The target is a CMP/dCMP-type deaminase domain-containing protein from Bacillota.

Target sequence: MVKPEINKRISKVDAYLNCAENFAYRSTCIKRKYGAVIVKDDAVISTGYNGSPRGFENCCDIGECPRIRKNMHQGEGYAICRAVHAEANALLNCSREQTIGADLYLAGVNPNDLSVHKAKPCPLCARMIIQAGIRKVYLRTGGGADCYEEIRAQDLEWYTREE

Starting minibinder: DEELSEEELEELMEKMVDMYEEFDKKFGEGDNEVFKLVLKGLVYFEDGDQEEFLEMFHEFLELIAELESQ

Modelled complex:
């Protein structure tokens, strides 16, 4: 989590991404932990995290899934761990009217060392974020201040098609 | 009791999103109930929970048909 220097404050974006990271720690997934917060008018209106008890690495993490990868799981008793649970749960926990014009903050962490893992929406999730009327998505990319990507919702579809 | 392949399930999920986008264009206001069904469908699809996904898909089809008949 980003912490301030003495006698300084962190940015609003870093503060909301810290909130998303805190909700990621609620996840029971053993592969990846994801947290999400939705913010409108400087207020957190909803939160979510992935709730799968066991997980596999999923294609949503790499942003290359025009279709959800069919055979990513190892079949070794691991459930698929998906960022989609975090963002979908956040969207489910408030009304679509509330999400119009809101911003979405996503943070992912590796459960073994709590290092940052970038949570990238998959193509289907990107379409639903757009339909929710979300304005911007912020993705934590590193542990330091200002280590994030800011993406307009209209650009999400192109963003998810990158290798 | 028909088992669908992962590819067939993905095609249905994509169709659900396609149909929702067309529904939203026609009616000019996002119906929160329809939107929530699509979101729940996406979660079940991502979990590989075919039975629950198909249930959400059928509920979605019924709700769309009902709303379009008004």
């Amino acid at each position: 989590m980003v912490k301030p220097e003495i006698n300084k404050r962190i940015s609003k974006v870093d503060a909301y991404l810290n909130c998303a990271e805190n909700f990621a720690y609620r996840s029971t997934c053993i592969k990846r932990k994801y947290g999400a917060v939705i913010v409108k008018d400087d207020a957190v209106i909803s939160t979510g995290y992935n709730g799968s008890p066991r997980g596999f690495e999923n294609c949503c993490d790499i942003g290359e899934c025009p279709r959800i990868r069919k055979n990513m799981h190892q079949g070794e008793g691991y459930a698929i761990c998906r960022a989609v649970h975090a963002e979908a749960n956040a969207l489910l926990n408030c009304s679509r009217e509330q999400t119009i014009g809101a911003d979405l903050y996503l943070a992912g962490v590796n459960p073994n060392d709590l290092s940052v893992h970038k949570a990238k929406p998959c193509p289907l999730c990107a379409r639903m974020i757009i339909q929710a009327g979300i304005r911007k998505v912020y993705l934590r990319t590193g542990g330091g201040a200002d280590c994030y990507e800011e993406i307009r919702a209209q650009d999400l579809e192109w963003y998810t098609r990158e290798e | 009791d028909e088992e669908l392949s992962e590819e067939e399930l993905e095609e249905l999920m994509e169709k659900m999103v396609d149909m929702y986008e067309e529904f939203d264009k026609k009616f000019g206001e996002g119906d929160n109930e329809v939107f929530k069904l699509v979101l729940k469908g996406l979660v079940y699809f991502e979990d590989g929970d075919q039975e629950e996904f198909l249930e959400m898909f059928h509920e979605f089809l019924e709700l769309i048909a009902e709303l379009e008949s008004q």

All structures and binding outcomes here are predictions from a modelled interface, not measurements.

## Design 1: Positions 14, 17, 40 and 43

What does Glu14Gln/Val17Ser/Lys40Met/Val43Thr do to the starting binder? Predicted binding is far weaker, and the start remains the baseline. The binder's Val17 lies against the target's Arg127 and Met128, and its Val43 against the target's His85. Polar replacements may suit these spots poorly, but the variant has no reliable pose to confirm it.

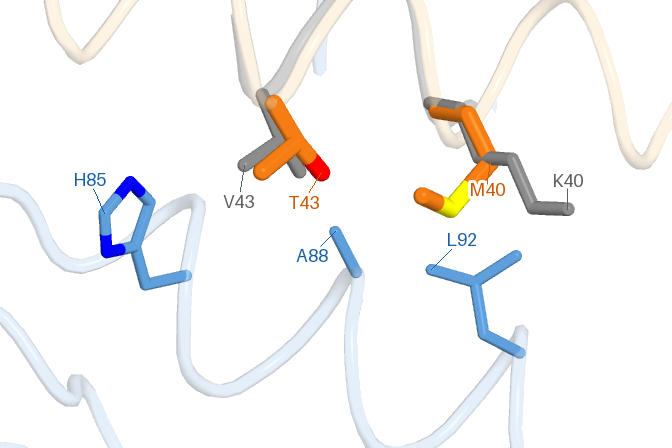
Val43Thr and Lys40Met, overlaid on the earlier pose near the target's His85, Ala88 and Leu92, with old side chains gray, new ones orange and target residues blue. These views use one predicted model apiece and draw its polar contacts as dashes; a bond that most other predictions lack is treated as absent in the text.

## Design 2: Two amides

How does Glu29Asn/Asn32Gln fare? It ranks about level, so the baseline stays. The new Asn29 hydrogen-bonds to the target's Arg96, and Gln32 keeps the bond to that residue's backbone. However, the binder's Lys36 loses its bond to the backbone of the target's Leu92, perhaps cancelling any gain.

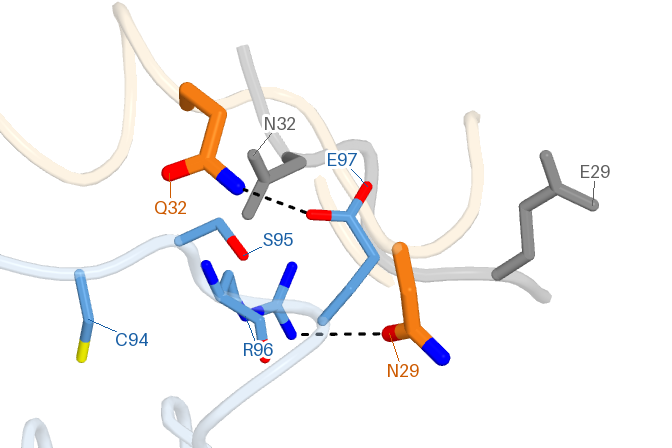
Asn32Gln and Glu29Asn beside the target's Ser95 and Arg96.

## Design 3: Both ends of helix 2

What comes of Asn32Asp/Leu42Ile? The modelled interface improves, making this the baseline. Asp32 retains the backbone hydrogen bond to the target's Arg96 and brings a complementary charge nearby. Ile42 stays on the target's Leu124 while trading Val84 and Cys125 for Met128. The binder's Glu14 also gains a salt bridge to the target's Arg127, so several changes could contribute.

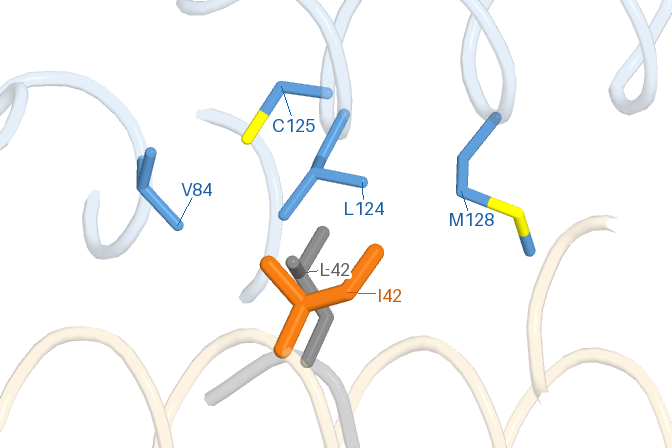
Leu42Ile among the target's Val84, Leu124, Cys125 and Met128.

## Design 4: Isoleucine and lysine

Does Val43Ile/Met56Lys change the prediction? Yes, it is predicted to bind more tightly, and both substitutions carry forward. With an extra carbon, Ile43 reaches the target's Ala88 as well as His85. Binder position 56 makes no lasting target contact, so fuller nonpolar packing at 43 is the likelier explanation, though it is not tested alone.

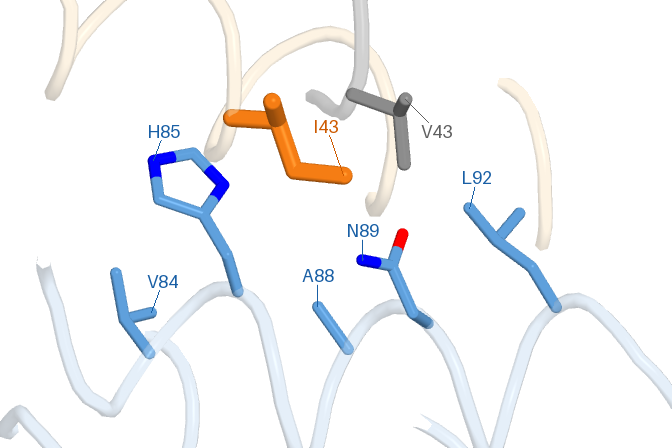
Val43Ile near the target's His85 and Ala88.

## Design 5: Three acids and an isoleucine

Where does Asp24Gln/Glu29Ser/Glu59Gln/Ile64Leu rank? Higher, and it becomes the baseline. Gln24 replaces a salt bridge to the target's Arg96 with a hydrogen bond, and its longer side chain also meets the target's Gln131. Ser29 leaves the target's Ile100 and bonds to Arg96 through its own backbone. The helix 3 substitutions sit away from the interface. Neutral polar groups appear able to serve Arg96 well.

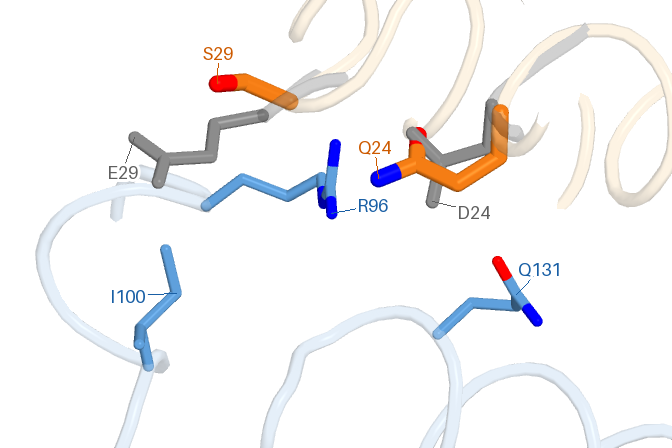
Asp24Gln and Glu29Ser with the target's Arg96, Ile100 and Gln131.

## Design 6: Glycine and two rings

What happens with Val17Gly/Glu21His/Lys36Phe? The modelled interface deteriorates sharply, leaving no dependable pose. In the baseline, the binder's Glu21 pairs with the target's Arg127, and its Lys36 hydrogen-bonds to the backbone of the target's Leu92 and Cys94. Histidine lacks the negative charge, phenylalanine's ring cannot supply those bonds, and glycine tends to loosen helices.

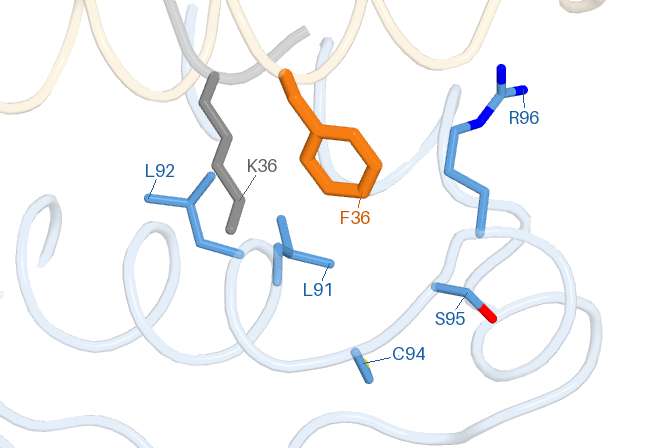
Lys36Phe near the target's Leu92 and Cys94.

## Design 7: Rearranging charges

How about Glu14Thr/Val17Glu/Glu21Arg/Asp47Met? This ranks far below the baseline and cannot be placed with confidence. The binder gives up the salt bridges from Glu14 and Glu21 to the target's Arg127, and Arg21 may repel that residue. Methionine is also a poor stand-in for the binder's Asp47, which hydrogen-bonds to the target's His85.

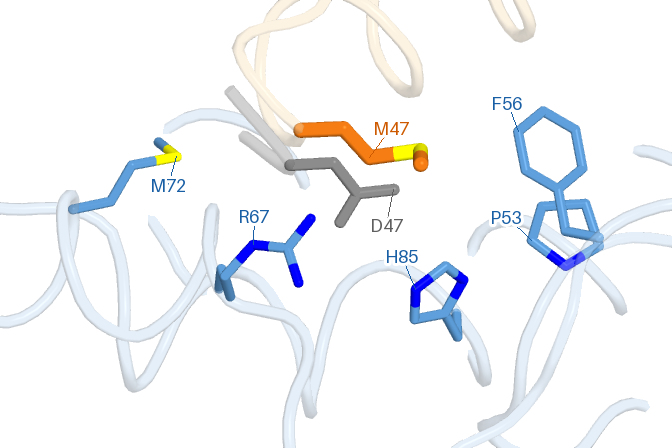
Asp47Met near the target's Arg67 and His85.

## Design 8: Two glutamates

What is the effect of Leu39Glu/Asp47Glu? The pair is predicted to be very harmful, and the binding pose becomes uncertain. The binder's Leu39 nestles among the target's Ala88, Leu91, Leu92 and Met128. Burying a charge in that nonpolar patch is probably costlier than lengthening the acid at 47.

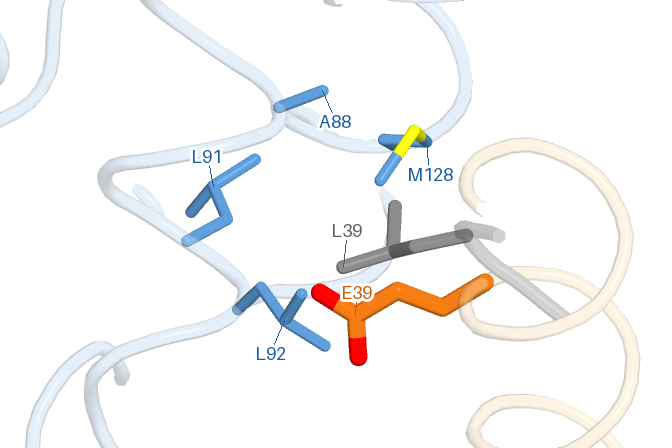
Leu39Glu amid the target's Ala88, Leu91, Leu92 and Met128.

## Design 9: Along helix 2

How does Asp32Ala/Leu39Phe/Lys40Glu/Ile43Thr compare? It is predicted to bind much more weakly, with no convincing pose. Phenylalanine keeps binder position 39 nonpolar but may be too bulky for leucine's site, while threonine offers less nonpolar surface to the target's His85 and Ala88. The substitutions at 32 and 40 could also share the blame.

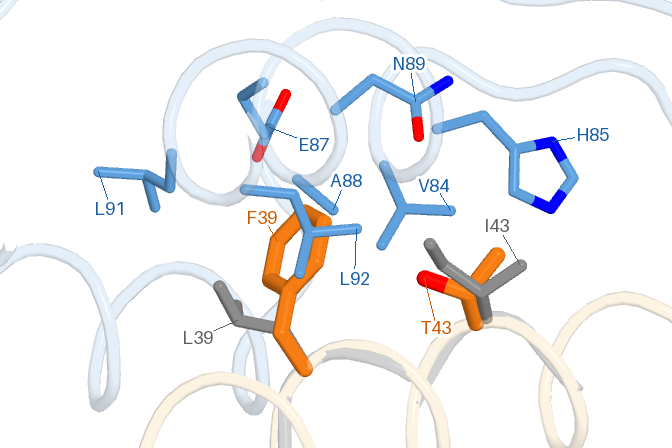
Leu39Phe and Ile43Thr, overlaid on the earlier pose near the target's His85, Ala88, Leu91 and Leu92.

## Design 10: Positions 35 and 43

What follows from Phe35Ile/Ile43Glu? Predicted binding drops steeply, and no trustworthy complex emerges. The binder's Phe35 spans the target's Leu91, Arg96, Met128, Gln131 and Ala132, a surface that isoleucine probably cannot cover. Glu43 meanwhile puts a charge where the baseline has nonpolar packing.

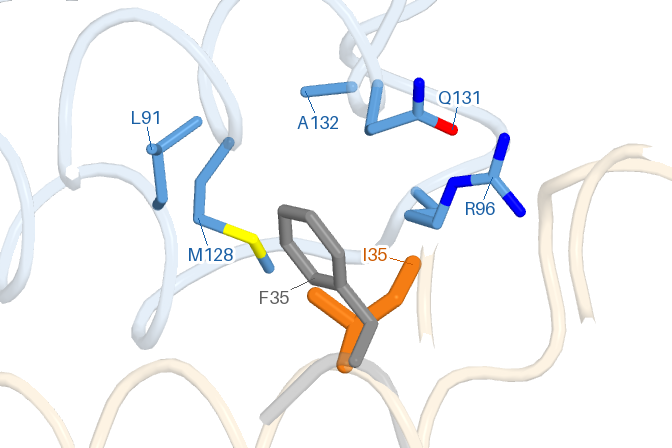
Phe35Ile, overlaid on the earlier pose near the target's Leu91, Arg96, Met128, Gln131 and Ala132.

## Design 11: Asparagine and methionine

Where does Glu21Asn/Phe35Met land? Far below the baseline. Asn21 still touches the target's Gln131 but has no salt bridge to Arg127, and Met35 retains only the target's Arg96 from the ring's broad footprint. The binder's Tyr20 and Gln24 also lose their hydrogen bonds to Arg96, suggesting that the disruption spreads to neighbouring residues.

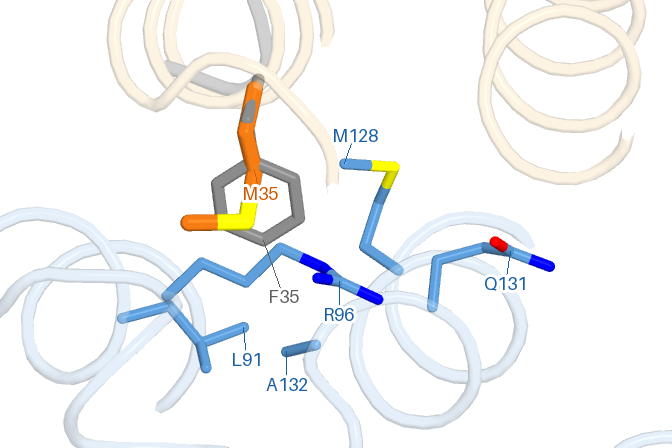
Phe35Met beside the target's Leu91, Arg96 and Met128.

## Design 12: Proline, leucine and tyrosine

What does Glu2Pro/Val34Leu/Phe45Tyr bring? Predicted binding is stronger, and this becomes the baseline. Pro2 and Leu34 have no persistent target contact, and Tyr45 rests on the target's Leu124 as phenylalanine did. The binder's Gln24 gains a hydrogen bond to the target's Gln131, but the contacts do not reveal which substitution helps.

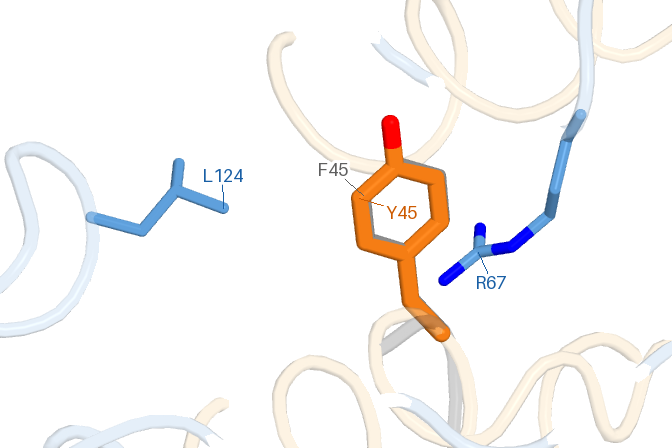
Phe45Tyr near the target's Arg67 and Leu124, with the old binder overlaid on the new pose.

## Design 13: Lysine and histidine

How does the binder take Glu21Lys/Lys36His? It ranks far lower and lacks a credible pose. Lys21 puts a positive charge opposite the target's Arg127. His36 may be too short and rigid to reach the backbone of the target's Leu92 and Cys94 as lysine does.

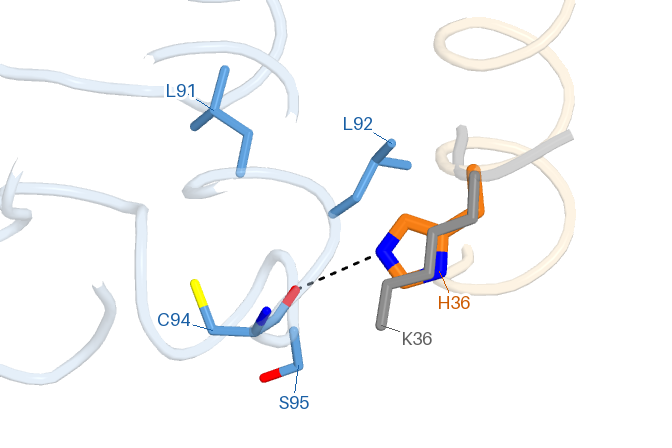
Lys36His near the target's Leu92 and Cys94.

## Design 14: Positions 17 and 42

What does Val17Thr/Ile42Asp do? The modelled interface deteriorates badly, leaving the binder's placement unresolved. Threonine preserves valine's shape beside the target's Arg127 but adds a hydroxyl. Aspartate is the more drastic substitution, putting a charge where the binder's Ile42 meets the target's nonpolar Leu124.

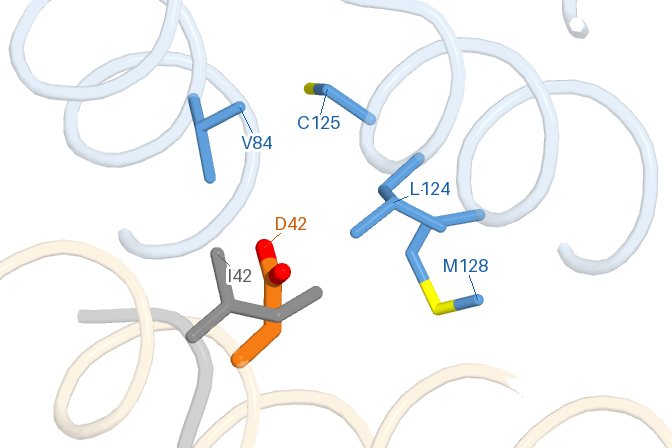
Ile42Asp among the target's Val84, Leu124 and Met128.

## Design 15: Helix 1 and the loop

And Val17Thr/Gln24Ser/Ser29Glu? Predicted binding is weaker, so the baseline holds. Thr17 still lies against the target's Arg127, which suggests that Asp42 is the main problem in the previous design. The short Ser24 keeps a hydrogen bond to the target's Gln131 but no longer reaches Arg96, and Glu29 also loses hold of that arginine.

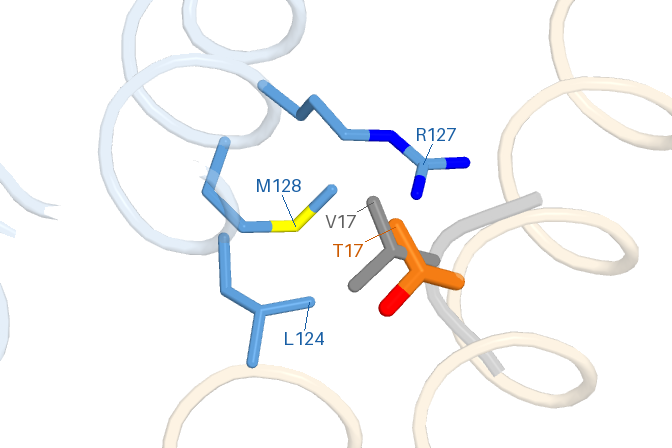
Val17Thr beside the target's Leu124, Arg127 and Met128.

## Design 16: The N-terminus

Does Glu3Ser/Glu6Leu matter? It is predicted to be harmless but no help, and is not carried forward. Neither binder position consistently touches the target before or after, which fits the unchanged rank.

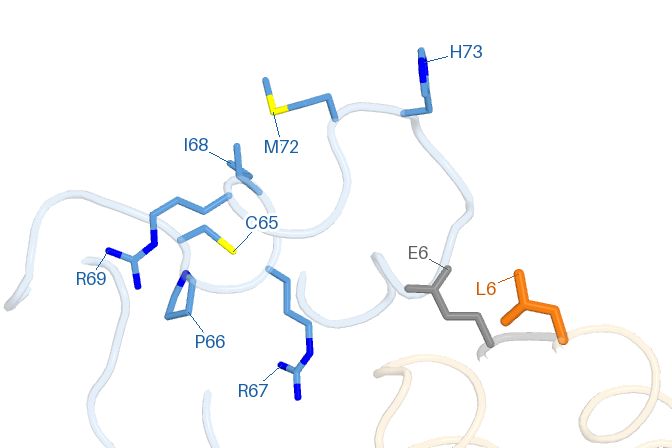
Glu6Leu with the target's Pro66, Arg67 and Ile68.

## Design 17: A turn apart

How does Phe35Ile/Leu39Ala perform? It is predicted to bind far more weakly. Ile35 loses the target's Leu91 and Met128, and Ala39 touches only the target's Leu92. The binder's Val38 also slips off the target's Met128. Ile42 picks up that contact, but apparently cannot make up for the hollowed nonpolar centre.

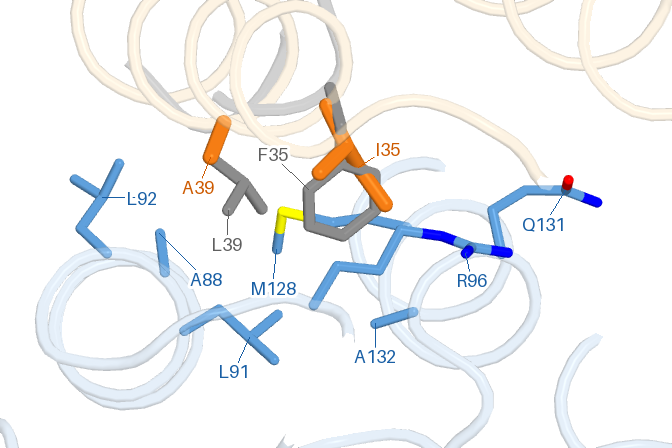
Phe35Ile and Leu39Ala facing the target's Leu91, Leu92 and Met128.

## Design 18: The two tyrosines

What results from Tyr20Trp/Tyr45Asp? The design ranks much lower. Trp20 lies against the target's Arg96 and Gln131 but lacks the tyrosine's hydrogen bond to Arg96, while Asp45 leaves the target's Leu124 altogether. The binder's Glu14 also loses its salt bridge to the target's Arg127. Either substitution could be responsible.

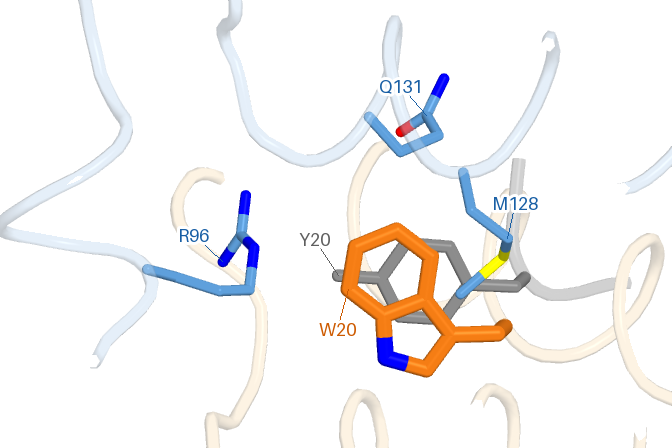
Tyr20Trp beside the target's Arg96, Met128 and Gln131.

## What the predictions favor

Design 12 is the best overall, combining its substitutions with those of designs 3, 4 and 5. It ranks far above the start and has a confidently modelled interface.

Final sequence: DPELSEEELEELMEKMVDMYEEFQKKFGSGDDELFKLVLKGIIYYEDGDQEEFLEKFHQFLELLAELESQ

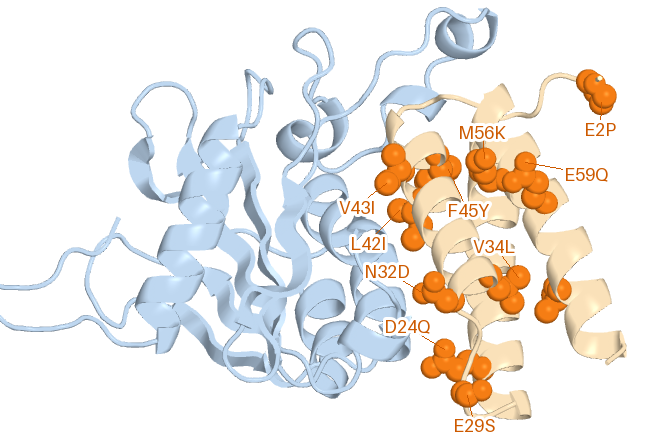
The final complex, with the target pale blue, the binder pale orange and side chains that differ from the start as orange spheres.

Because substitutions come in groups, preferences at single positions are inferences. The predictions favor a nonpolar centre on the binder's helix 2: a ring at Phe35 and a leucine at 39 covering the target's Leu91 and Met128, with Ile43 against the target's His85 and Ala88. The binder's Ile42 and Tyr45 extend this surface over the target's Leu124.

Around that centre, the target's Arg127 is best met by acids at binder positions 14, 18 and 21, with nonpolar Val17 alongside. The target's Arg96 suits hydrogen-bonding partners: Tyr20, Gln24, the backbone of Ser29, and Asp32. The best design also keeps the binder's Lys36 for the target's backbone at Leu92 and Cys94, Glu46 for the target's Arg82, and Asp47 for its His85.

The predictions argue against acids at binder positions 39, 42, 43 and 45, smaller side chains at 35 and 39, rings at 36 and 39, and giving up the negative charge at 21.